User: The target is an IS110 family transposase from bacteria, possibly just one domain of it.

Target sequence: MKFYIKQHKYYCSIDLHTRSMYVCILDSKSQVKFHKNIKTSPDALMKAIKPYLDDLVVAHVLPALGSRFL

Starting nanobody, numbered sequentially: QVQLQESGGGLVAAGGSLRLSCAASGNISSGTALGWYRQAPGKERELVASIDSDGDTNYADSVKGRFTISRDNAKNTVYLAMASLKPEDTAVYYCAAIEVRLSGLGGGSFNRYYYWGQGTQVTVSS

In silico complex, binder last:
């Protein structure tokens, strides 16, 4: 079964690594609102996403290539 | 783990002012923002204002220049000063804590947790 994701105002993808993460936030028209490599910490992440908390969906959290080395 | 208690709602004439307060109890991590959401009848809950642990603020476009969020870290209390109120500001206002957590388990994960107060009614008469 395929799930349809409803349209939201903001979409976030995160490429998560141990010391840093690459955070990208797009609006519904694919315009870049945030695109930065930041420290891997809850406070840095909150500062990045806080302007978009009205309707933010996290589409990807991508440590998959790095983390699969488990 | 975070408990929130709002106060300060009520009835006010258009153009008037009101100040909401929210006392937070429990531990507020650096990855936690405090804020105000509102929900008018028949509408979805919307973010009004937020403030992070560093005091950085964000506002909905509909309230910029009229509403001010602030916090008193010693009292663990967040405030919403509302000025130039309009009938469309009529809603139940909810205090919220939004916590983000990052975990390294199983290739890393990101979780958001929302903690809500009971809500306080603000009614702006025309």
């Amino acid at each position: 079964m395929k799930f349809y994701i409803k349209q939201h105002k903001y979409y976030c993808s995160i490429d998560l690594h141990t010391r840093s993460m690459y955070v990208c936030i797009l609006d519904s028209k694919s315009q870049v609102k945030f695109h930065k490599n930041i420290k891997t910490s809850p406070d840095a992440l909150m500062k990045a996403i806080k302007p978009y908390l009205d309707d933010l969906v996290v589409a990807h959290v991508l440590p998959a290539l790095g983390s699969r080395f488990l | 783990q975070v408990q929130l208690q709002e106060s300060g709602g009520g009835l006010v004439a258009a153009g008037g002012s009101l100040r909401l307060s929210c006392a937070a109890s429990g531990n507020i991590s650096s990855g936690t923002a405090l804020g105000w959401y509102r929900q008018a009848p028949g509408k979805e809950r919307e973010l009004v204002a937020s403030i992070d642990s560093d005091g950085d603020t964000n506002y909905a476009d509909s309230v910029k220049g009229r509403f001010t969020i602030s916090r008193d870290n010693a009292k663990n209390t967040v405030y919403l000063a509302m000025a130039s109120l309009k009938p469309e500001d009529t809603a139940v206002y909810y205090c919220a804590a939004i916590e983000v957590r990052l975990s390294g388990l199983g290739g890393g994960s990101f979780n958001r947790y929302y903690y809500w107060g009971q809500g306080t009614q603000v009614t702006v008469s025309s």

Advisor: All structures and outcomes here come from computed predictions, with no measured affinities behind them.

User: What happens in the first round, with G31N in CDR1 and D52E in CDR2?

Advisor: The pair scores below the starting design. Binder G31 grazes target P42, D43 and M46, while binder D52 forms a salt bridge with target K47 and rests against K50. Both replacements are larger and may crowd the site, but the variant has no reliable placement and neither change can be singled out. The start remains the working design.

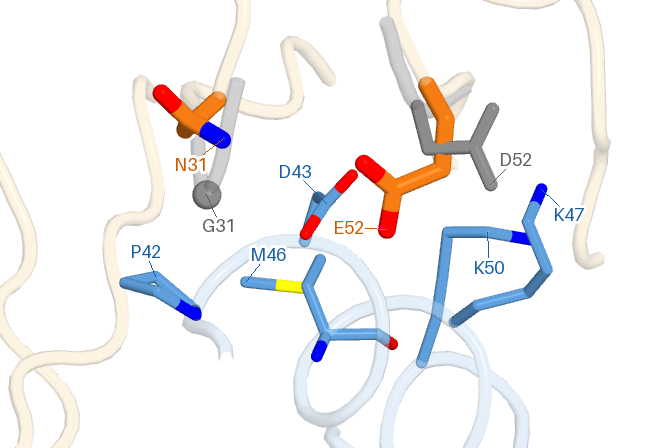
G31N and D52E overlaid on the earlier pose near target P42, D43, M46, K47 and K50, with old side chains gray, new ones orange and target residues blue. Throughout, dashed lines are the polar contacts of just the one model drawn; some don't hold up in repeat predictions, and the text doesn't count them.

User: What about V100Y with Y114E, both in CDR3?

Advisor: Predicted binding is weaker, so neither is kept. Binder V100 sits against target P42 and M46, and binder Y114 only brushes target L53. A tyrosine ring may be too big for the valine's spot, or glutamate may suit a leucine neighbor poorly. The variant's position is too uncertain to tell.

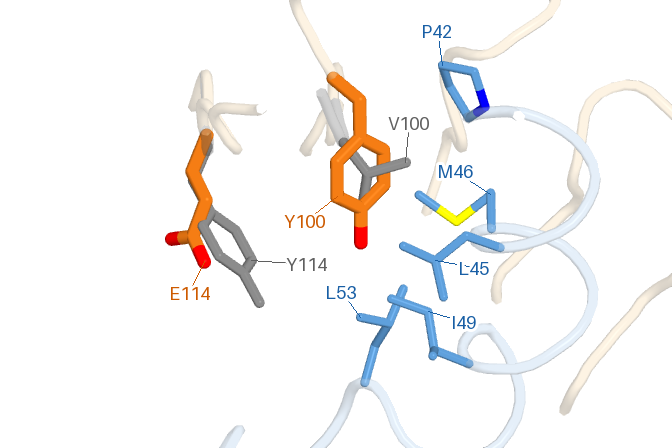
V100Y and Y114E overlaid on the earlier pose, with target P42, M46 and L53.

User: And I98G alone, in CDR3?

Advisor: That change is predicted to be harmful and is dropped. Binder I98 lies against target M46 and L53, and with glycine no dependable binding arrangement emerges. Those hydrophobic residues probably need a nonpolar side chain to cover them, and glycine has none.

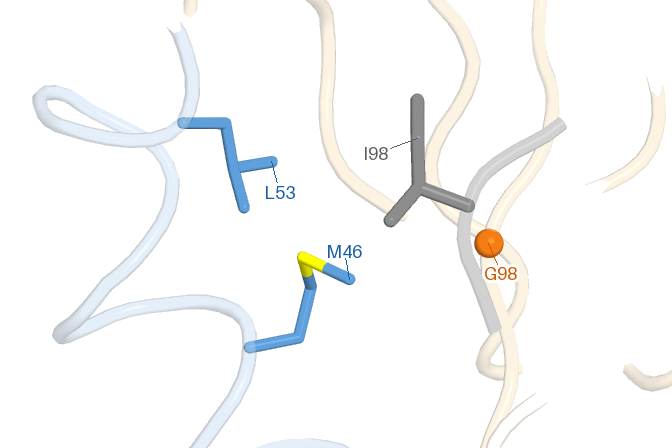
I98G overlaid on the earlier pose, with target M46 and L53.

User: How does D52Y fare alongside S109V in CDR3?

Advisor: The modelled interaction gets weaker, and the working design stays. Tyrosine cannot reproduce binder D52's salt bridge to target K47, whereas binder S109 has only a glancing contact with target L16 to lose. The missing charge is a plausible cause, though the changes come together and the resulting complex is uncertain.

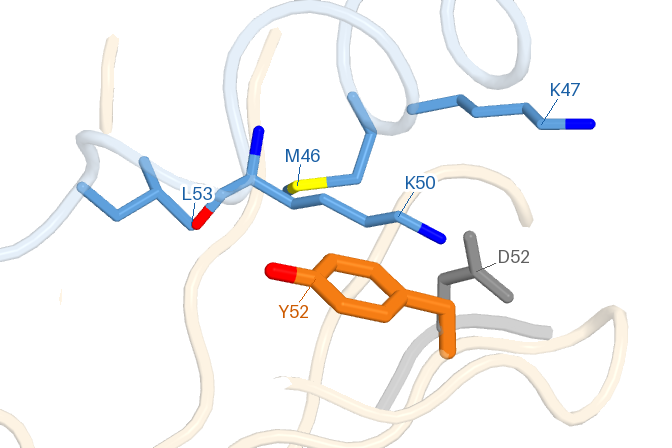
D52Y beside target K47 and K50.

User: Next is D56S in CDR2, with S109H.

Advisor: This scores about level with the working design and is not adopted. Binder S56 keeps the backbone hydrogen bond to target K50 but gives up the salt bridge to K47. Binder H109 skims target V61 instead of L16. Elsewhere, binder L47 loses its hold on target L53 and D54, while binder Y37 and R112 gain hydrogen bonds to that stretch. The gains and losses may offset each other.

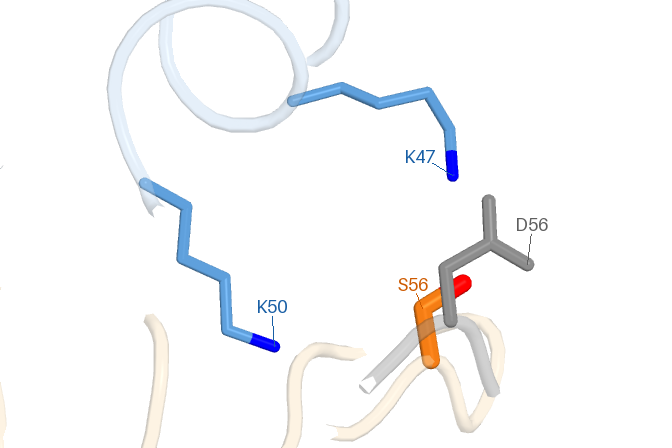
D56S beside target K47 and K50.

User: What does I98G do when combined with F110Y in CDR3?

Advisor: The predicted effect is negative, with no trustworthy placement, and both are discarded. Binder F110 nestles among target I14, L45 and V58, where an added hydroxyl might lack a partner. But I98G already scores lower alone, so this says little about the tyrosine.

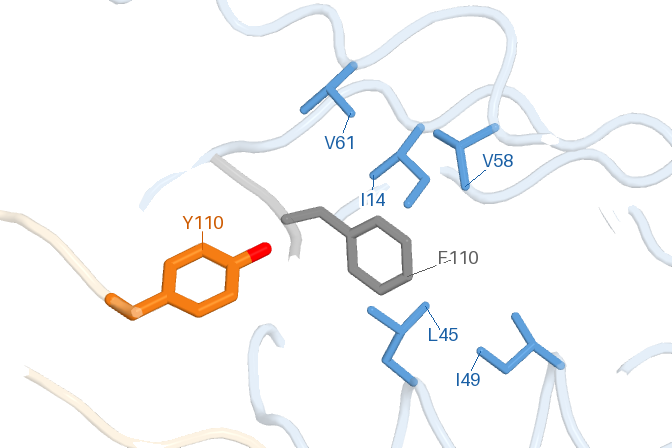
F110Y overlaid on the earlier pose, with target I14, L45 and V58.

User: And V100K with Y114V?

Advisor: They score below the working design and are left out. Lysine brings a long, charged side chain to where binder V100 meets nonpolar target P42 and M46, a likely mismatch. Binder Y114's light touch on target L53 is also at stake, and without a credible model of the complex the effects cannot be separated.

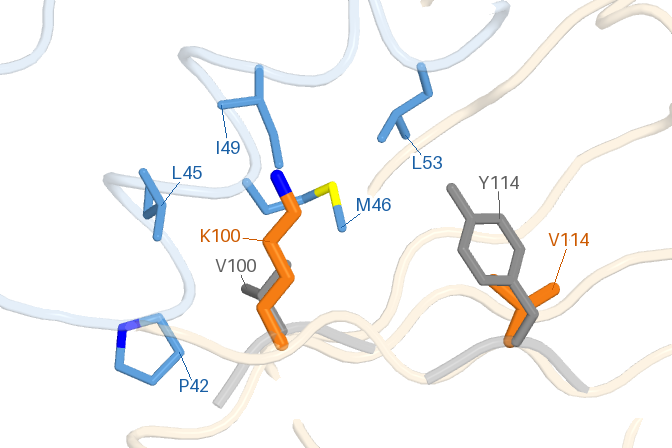
V100K and Y114V overlaid on the earlier pose, with target P42, M46 and L53.

User: What comes of G108R, in CDR3?

Advisor: Predicted binding is much stronger, and this becomes the working design. The arginine's own contacts hardly explain it: binder G108 grazes target L16, V61 and P63, and R108 merely grazes L16 and H60.

The surrounding loop changes more. Binder V100 gains contact with target L45, binder S109 with target H60, and binder F110 with target L16, while binder L102 leaves target M21, T40 and S41. The benefit may come from CDR3 settling differently.

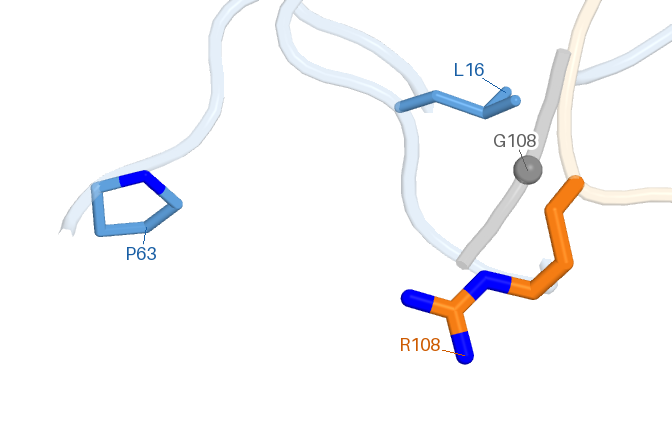
G108R beside target L16 and P63.

User: How about A33V in CDR1 and N111D in CDR3?

Advisor: Together they are predicted to be harmful, so they are not carried forward. Binder residue 33 touches target M46 either way, and binder residue 111 has no consistent target contact in either form. Although binder R112 gains contact with target I49, binder S50, D56 and N58 lose packing or hydrogen bonds to target K50. That looser CDR2 grip may be the cost, whichever change causes it.

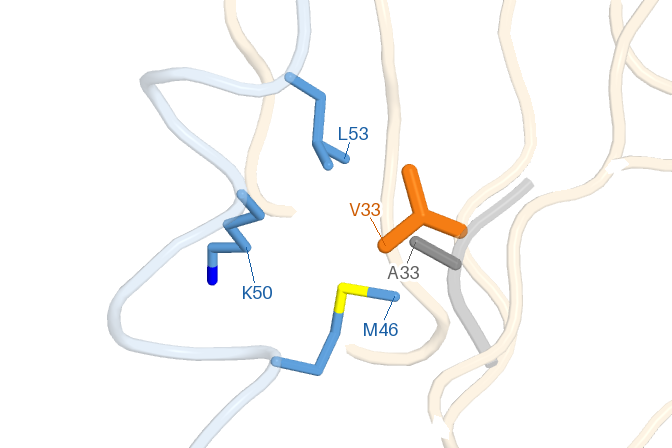
A33V beside target M46 and K50.

User: What is the result of L102Y with R112L, both in CDR3?

Advisor: The modelled interaction gets stronger, and both join the working design. Binder R112 hydrogen bonds to the backbone of target L56, whereas L112 fits against target I49 and V58, hydrophobic side chains that suit leucine. Binder residue 102 goes from brushing target L16, T40 and P42 to brushing only L16, and binder S50 loses contact with target K50. The leucine looks the likelier contributor, but neither change is tested alone.

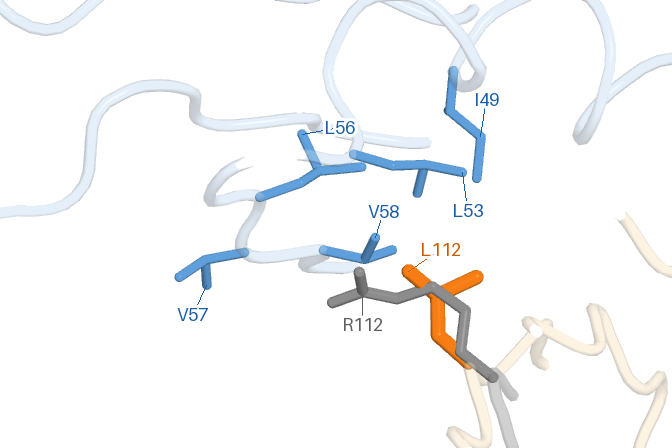
R112L beside target I49, L56 and V58.

User: What does V100Y do by itself at this stage?

Advisor: It scores far below the working design and is rejected. Binder V100 is tucked against target P42, L45 and M46, on one helix, and the tyrosine variant finds no convincing position. With the change isolated, the natural inference is that this spot suits a compact nonpolar side chain and lacks room for the ring.

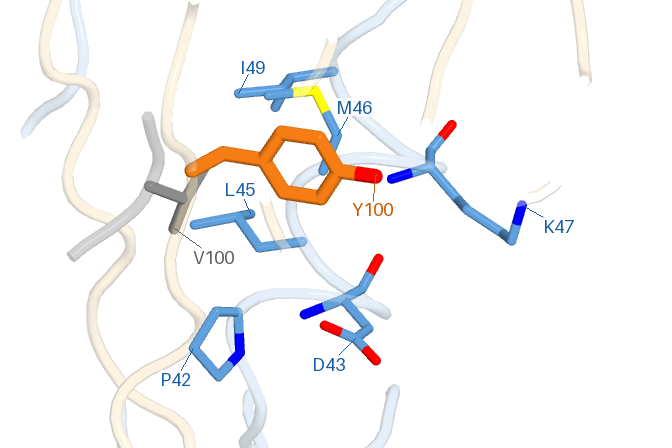
V100Y overlaid on the earlier pose, with target P42, L45 and M46.

User: And I98V with S109T?

Advisor: The pair is predicted to be harmless but no real help, so the working design stands. Binder V98 still covers target M46 and L53, and binder T109 still meets target H60, though a hydrogen bond from binder R108 to target T18 disappears. Unlike glycine, valine seems to retain enough hydrophobic surface for position 98.

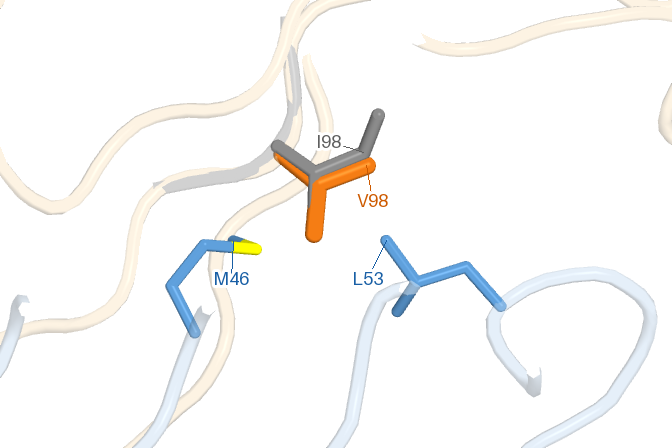
I98V beside target M46 and L53.

User: What about N58D in CDR2, together with V100R?

Advisor: Predicted binding is much weaker, and the pair is set aside. Binder N58 hydrogen bonds to target K50 and leans on K50 and P51, but the variant's placement is too doubtful to show what aspartate does. Arginine puts bulk and charge against target P42, L45 and M46. Given the earlier results at binder position 100, it is the main suspect, though not isolated here.

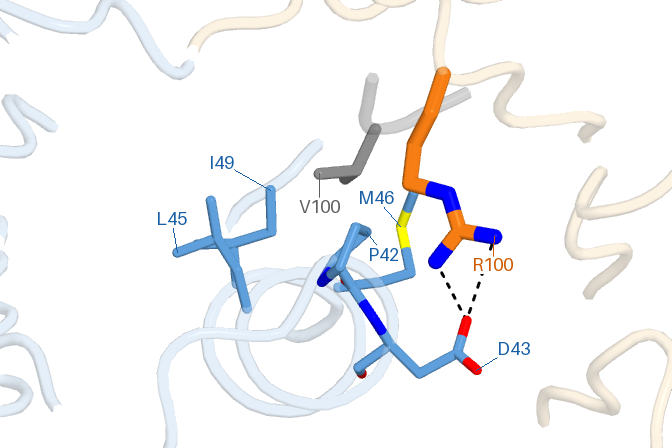
V100R beside target P42, L45 and M46.

User: What if R108G restores the original glycine?

Advisor: The predicted effect is roughly neutral, and R108 stays. In the working design, binder R108 rests on target L16 and hydrogen bonds to T18, while glycine only grazes L16. So the arginine's large earlier benefit depends on context. Perhaps Y102 and L112 now support the loop without it, but the contacts do not settle that.

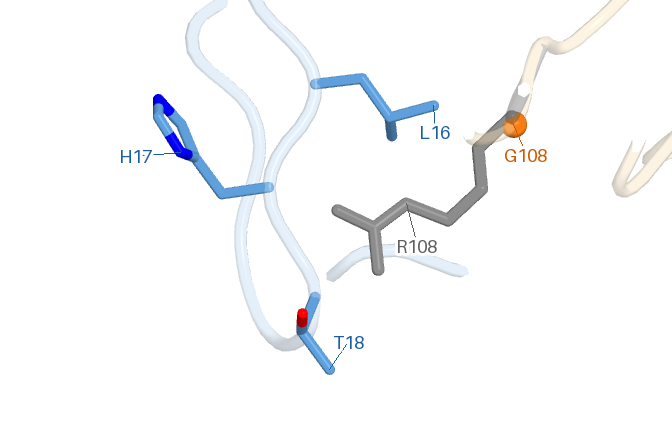
R108G beside target L16 and T18.

User: How does D56N turn out?

Advisor: It scores below the working design and is not kept. Binder N56 retains the backbone hydrogen bond to target K50 but loses the salt bridge to K47. Binder D52's bridge to that lysine goes too, as do hydrogen bonds from binder S30 and G31 to target D43. New contacts, binder S30 resting on target D43 and binder E44 pairing with target K6, apparently fail to compensate.

Since D56S with S109H removes the same charge without a net penalty, these wider losses may matter more than the one bridge.

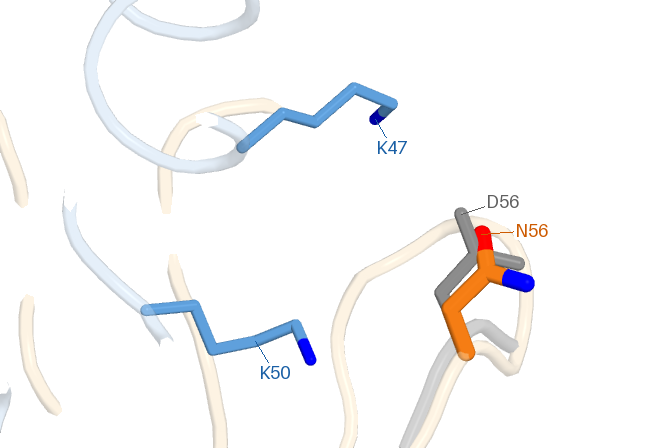
D56N beside target K47 and K50.

User: And N58D paired with S109G?

Advisor: This is predicted to be helpful, and both changes enter the working design. Binder D58 turns the hydrogen bond with target K50 into a salt bridge and stays against P51, while binder S50 regains contact with that lysine. Binder G109 only skims target L16 and H60, where serine rests on H60, and binder R108 loses its bond to target T18. The charge pairing is an appealing explanation, though glycine's flexibility could also contribute.

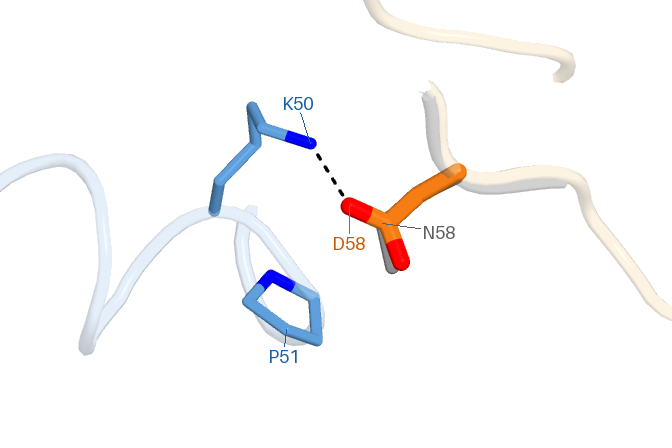
N58D beside target K50 and P51.

User: What happens with F110I?

Advisor: The modelled interaction gets weaker, so phenylalanine stays. By now binder F110 spans target L16, M21, T40, S41, P42 and L45, with a backbone hydrogen bond to H60. Isoleucine reaches only target I14, L16 and L45, and lacks that bond. Being hydrophobic seems insufficient here, as the broad ring covers surface that a smaller, branched side chain cannot.

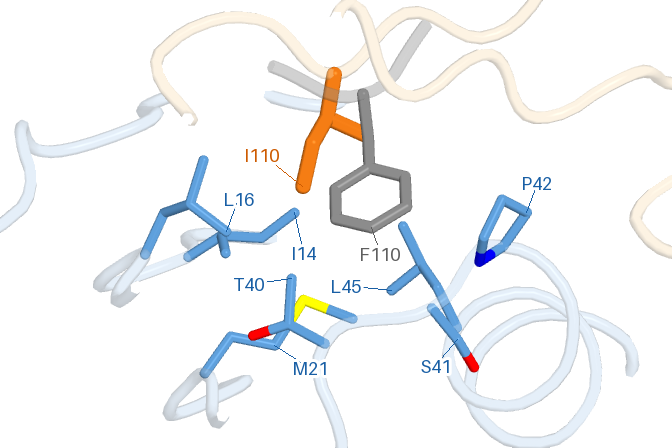
F110I among target I14, L16, M21, P42 and L45.

User: What about S50G and D52S, both in CDR2?

Advisor: The predicted effect is strongly negative, and neither is retained. Binder S50 and D52 both lie against target K50, and D52 pairs with target K47. Trimming both removes contact surface and a negative charge, which may explain why the variant has no reliable placement. Their individual shares are unknown.

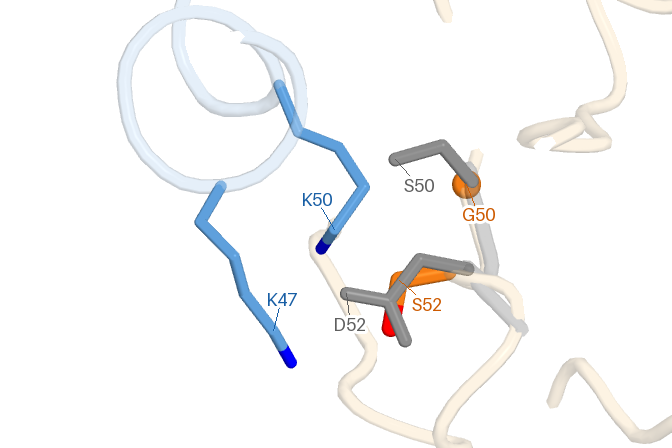
S50G and D52S overlaid on the earlier pose, with target K47 and K50.

User: And I98Y with R108E?

Advisor: They score far below the working design, which is left unchanged. Binder Y98 keeps contact with target L53 but loses M46, while binder residue 108 just brushes target H60 with either charge. Binder Y37 gains contact with target D54, but binder S30 loses its bond to target D43, and binder L47 and L112 come away from target L53 and V58, respectively. The tyrosine may push the surfaces out of register, although the charge reversal could contribute.

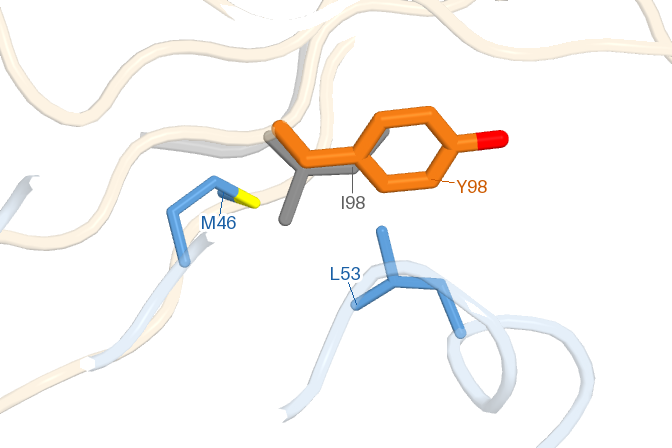
I98Y beside target M46 and L53.

User: Which design comes out best overall?

Advisor: The one carrying N58D, L102Y, G108R, S109G and R112L. It scores far above the start, and its interface is predicted with confidence.

Final sequence: QVQLQESGGGLVAAGGSLRLSCAASGNISSGTALGWYRQAPGKERELVASIDSDGDTDYADSVKGRFTISRDNAKNTVYLAMASLKPEDTAVYYCAAIEVRYSGLGGRGFNLYYYWGQGTQVTVSS

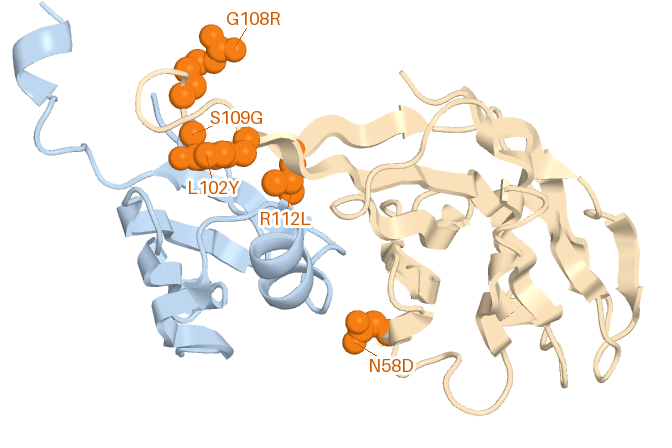
The whole final complex, with the target pale blue, the binder pale orange and side chains that differ from the start as orange spheres.

User: What does this target want from a binder?

Advisor: The predictions favor closely fitted hydrophobic side chains in CDR3. That means isoleucine or valine at binder position 98 over target M46 and L53, a compact valine at 100 against target P42, L45 and M46, and phenylalanine at 110 across the patch around target L16, M21 and L45. Leucine at binder 112 suits target I49 and V58, though its benefit is seen only together with Y102.

They also favor an acidic CDR2, with binder D52, D54 and D56 facing target K47 and binder D58 facing target K50. Around this core, binder S30 and G31 hydrogen bond to target D43, framework Y37 and L47 hold the stretch at target L53 and D54, and binder L105 covers target L16, H17 and T18. Binder position 109 is more forgiving, and the value of arginine at 108 depends on context.

On their own, glycine at binder 98, tyrosine at 100, isoleucine at 110 and asparagine at 56 are predicted to weaken binding. From paired changes only, the predictions also discourage positive charge at 100, tyrosine at 98 and replacing D52.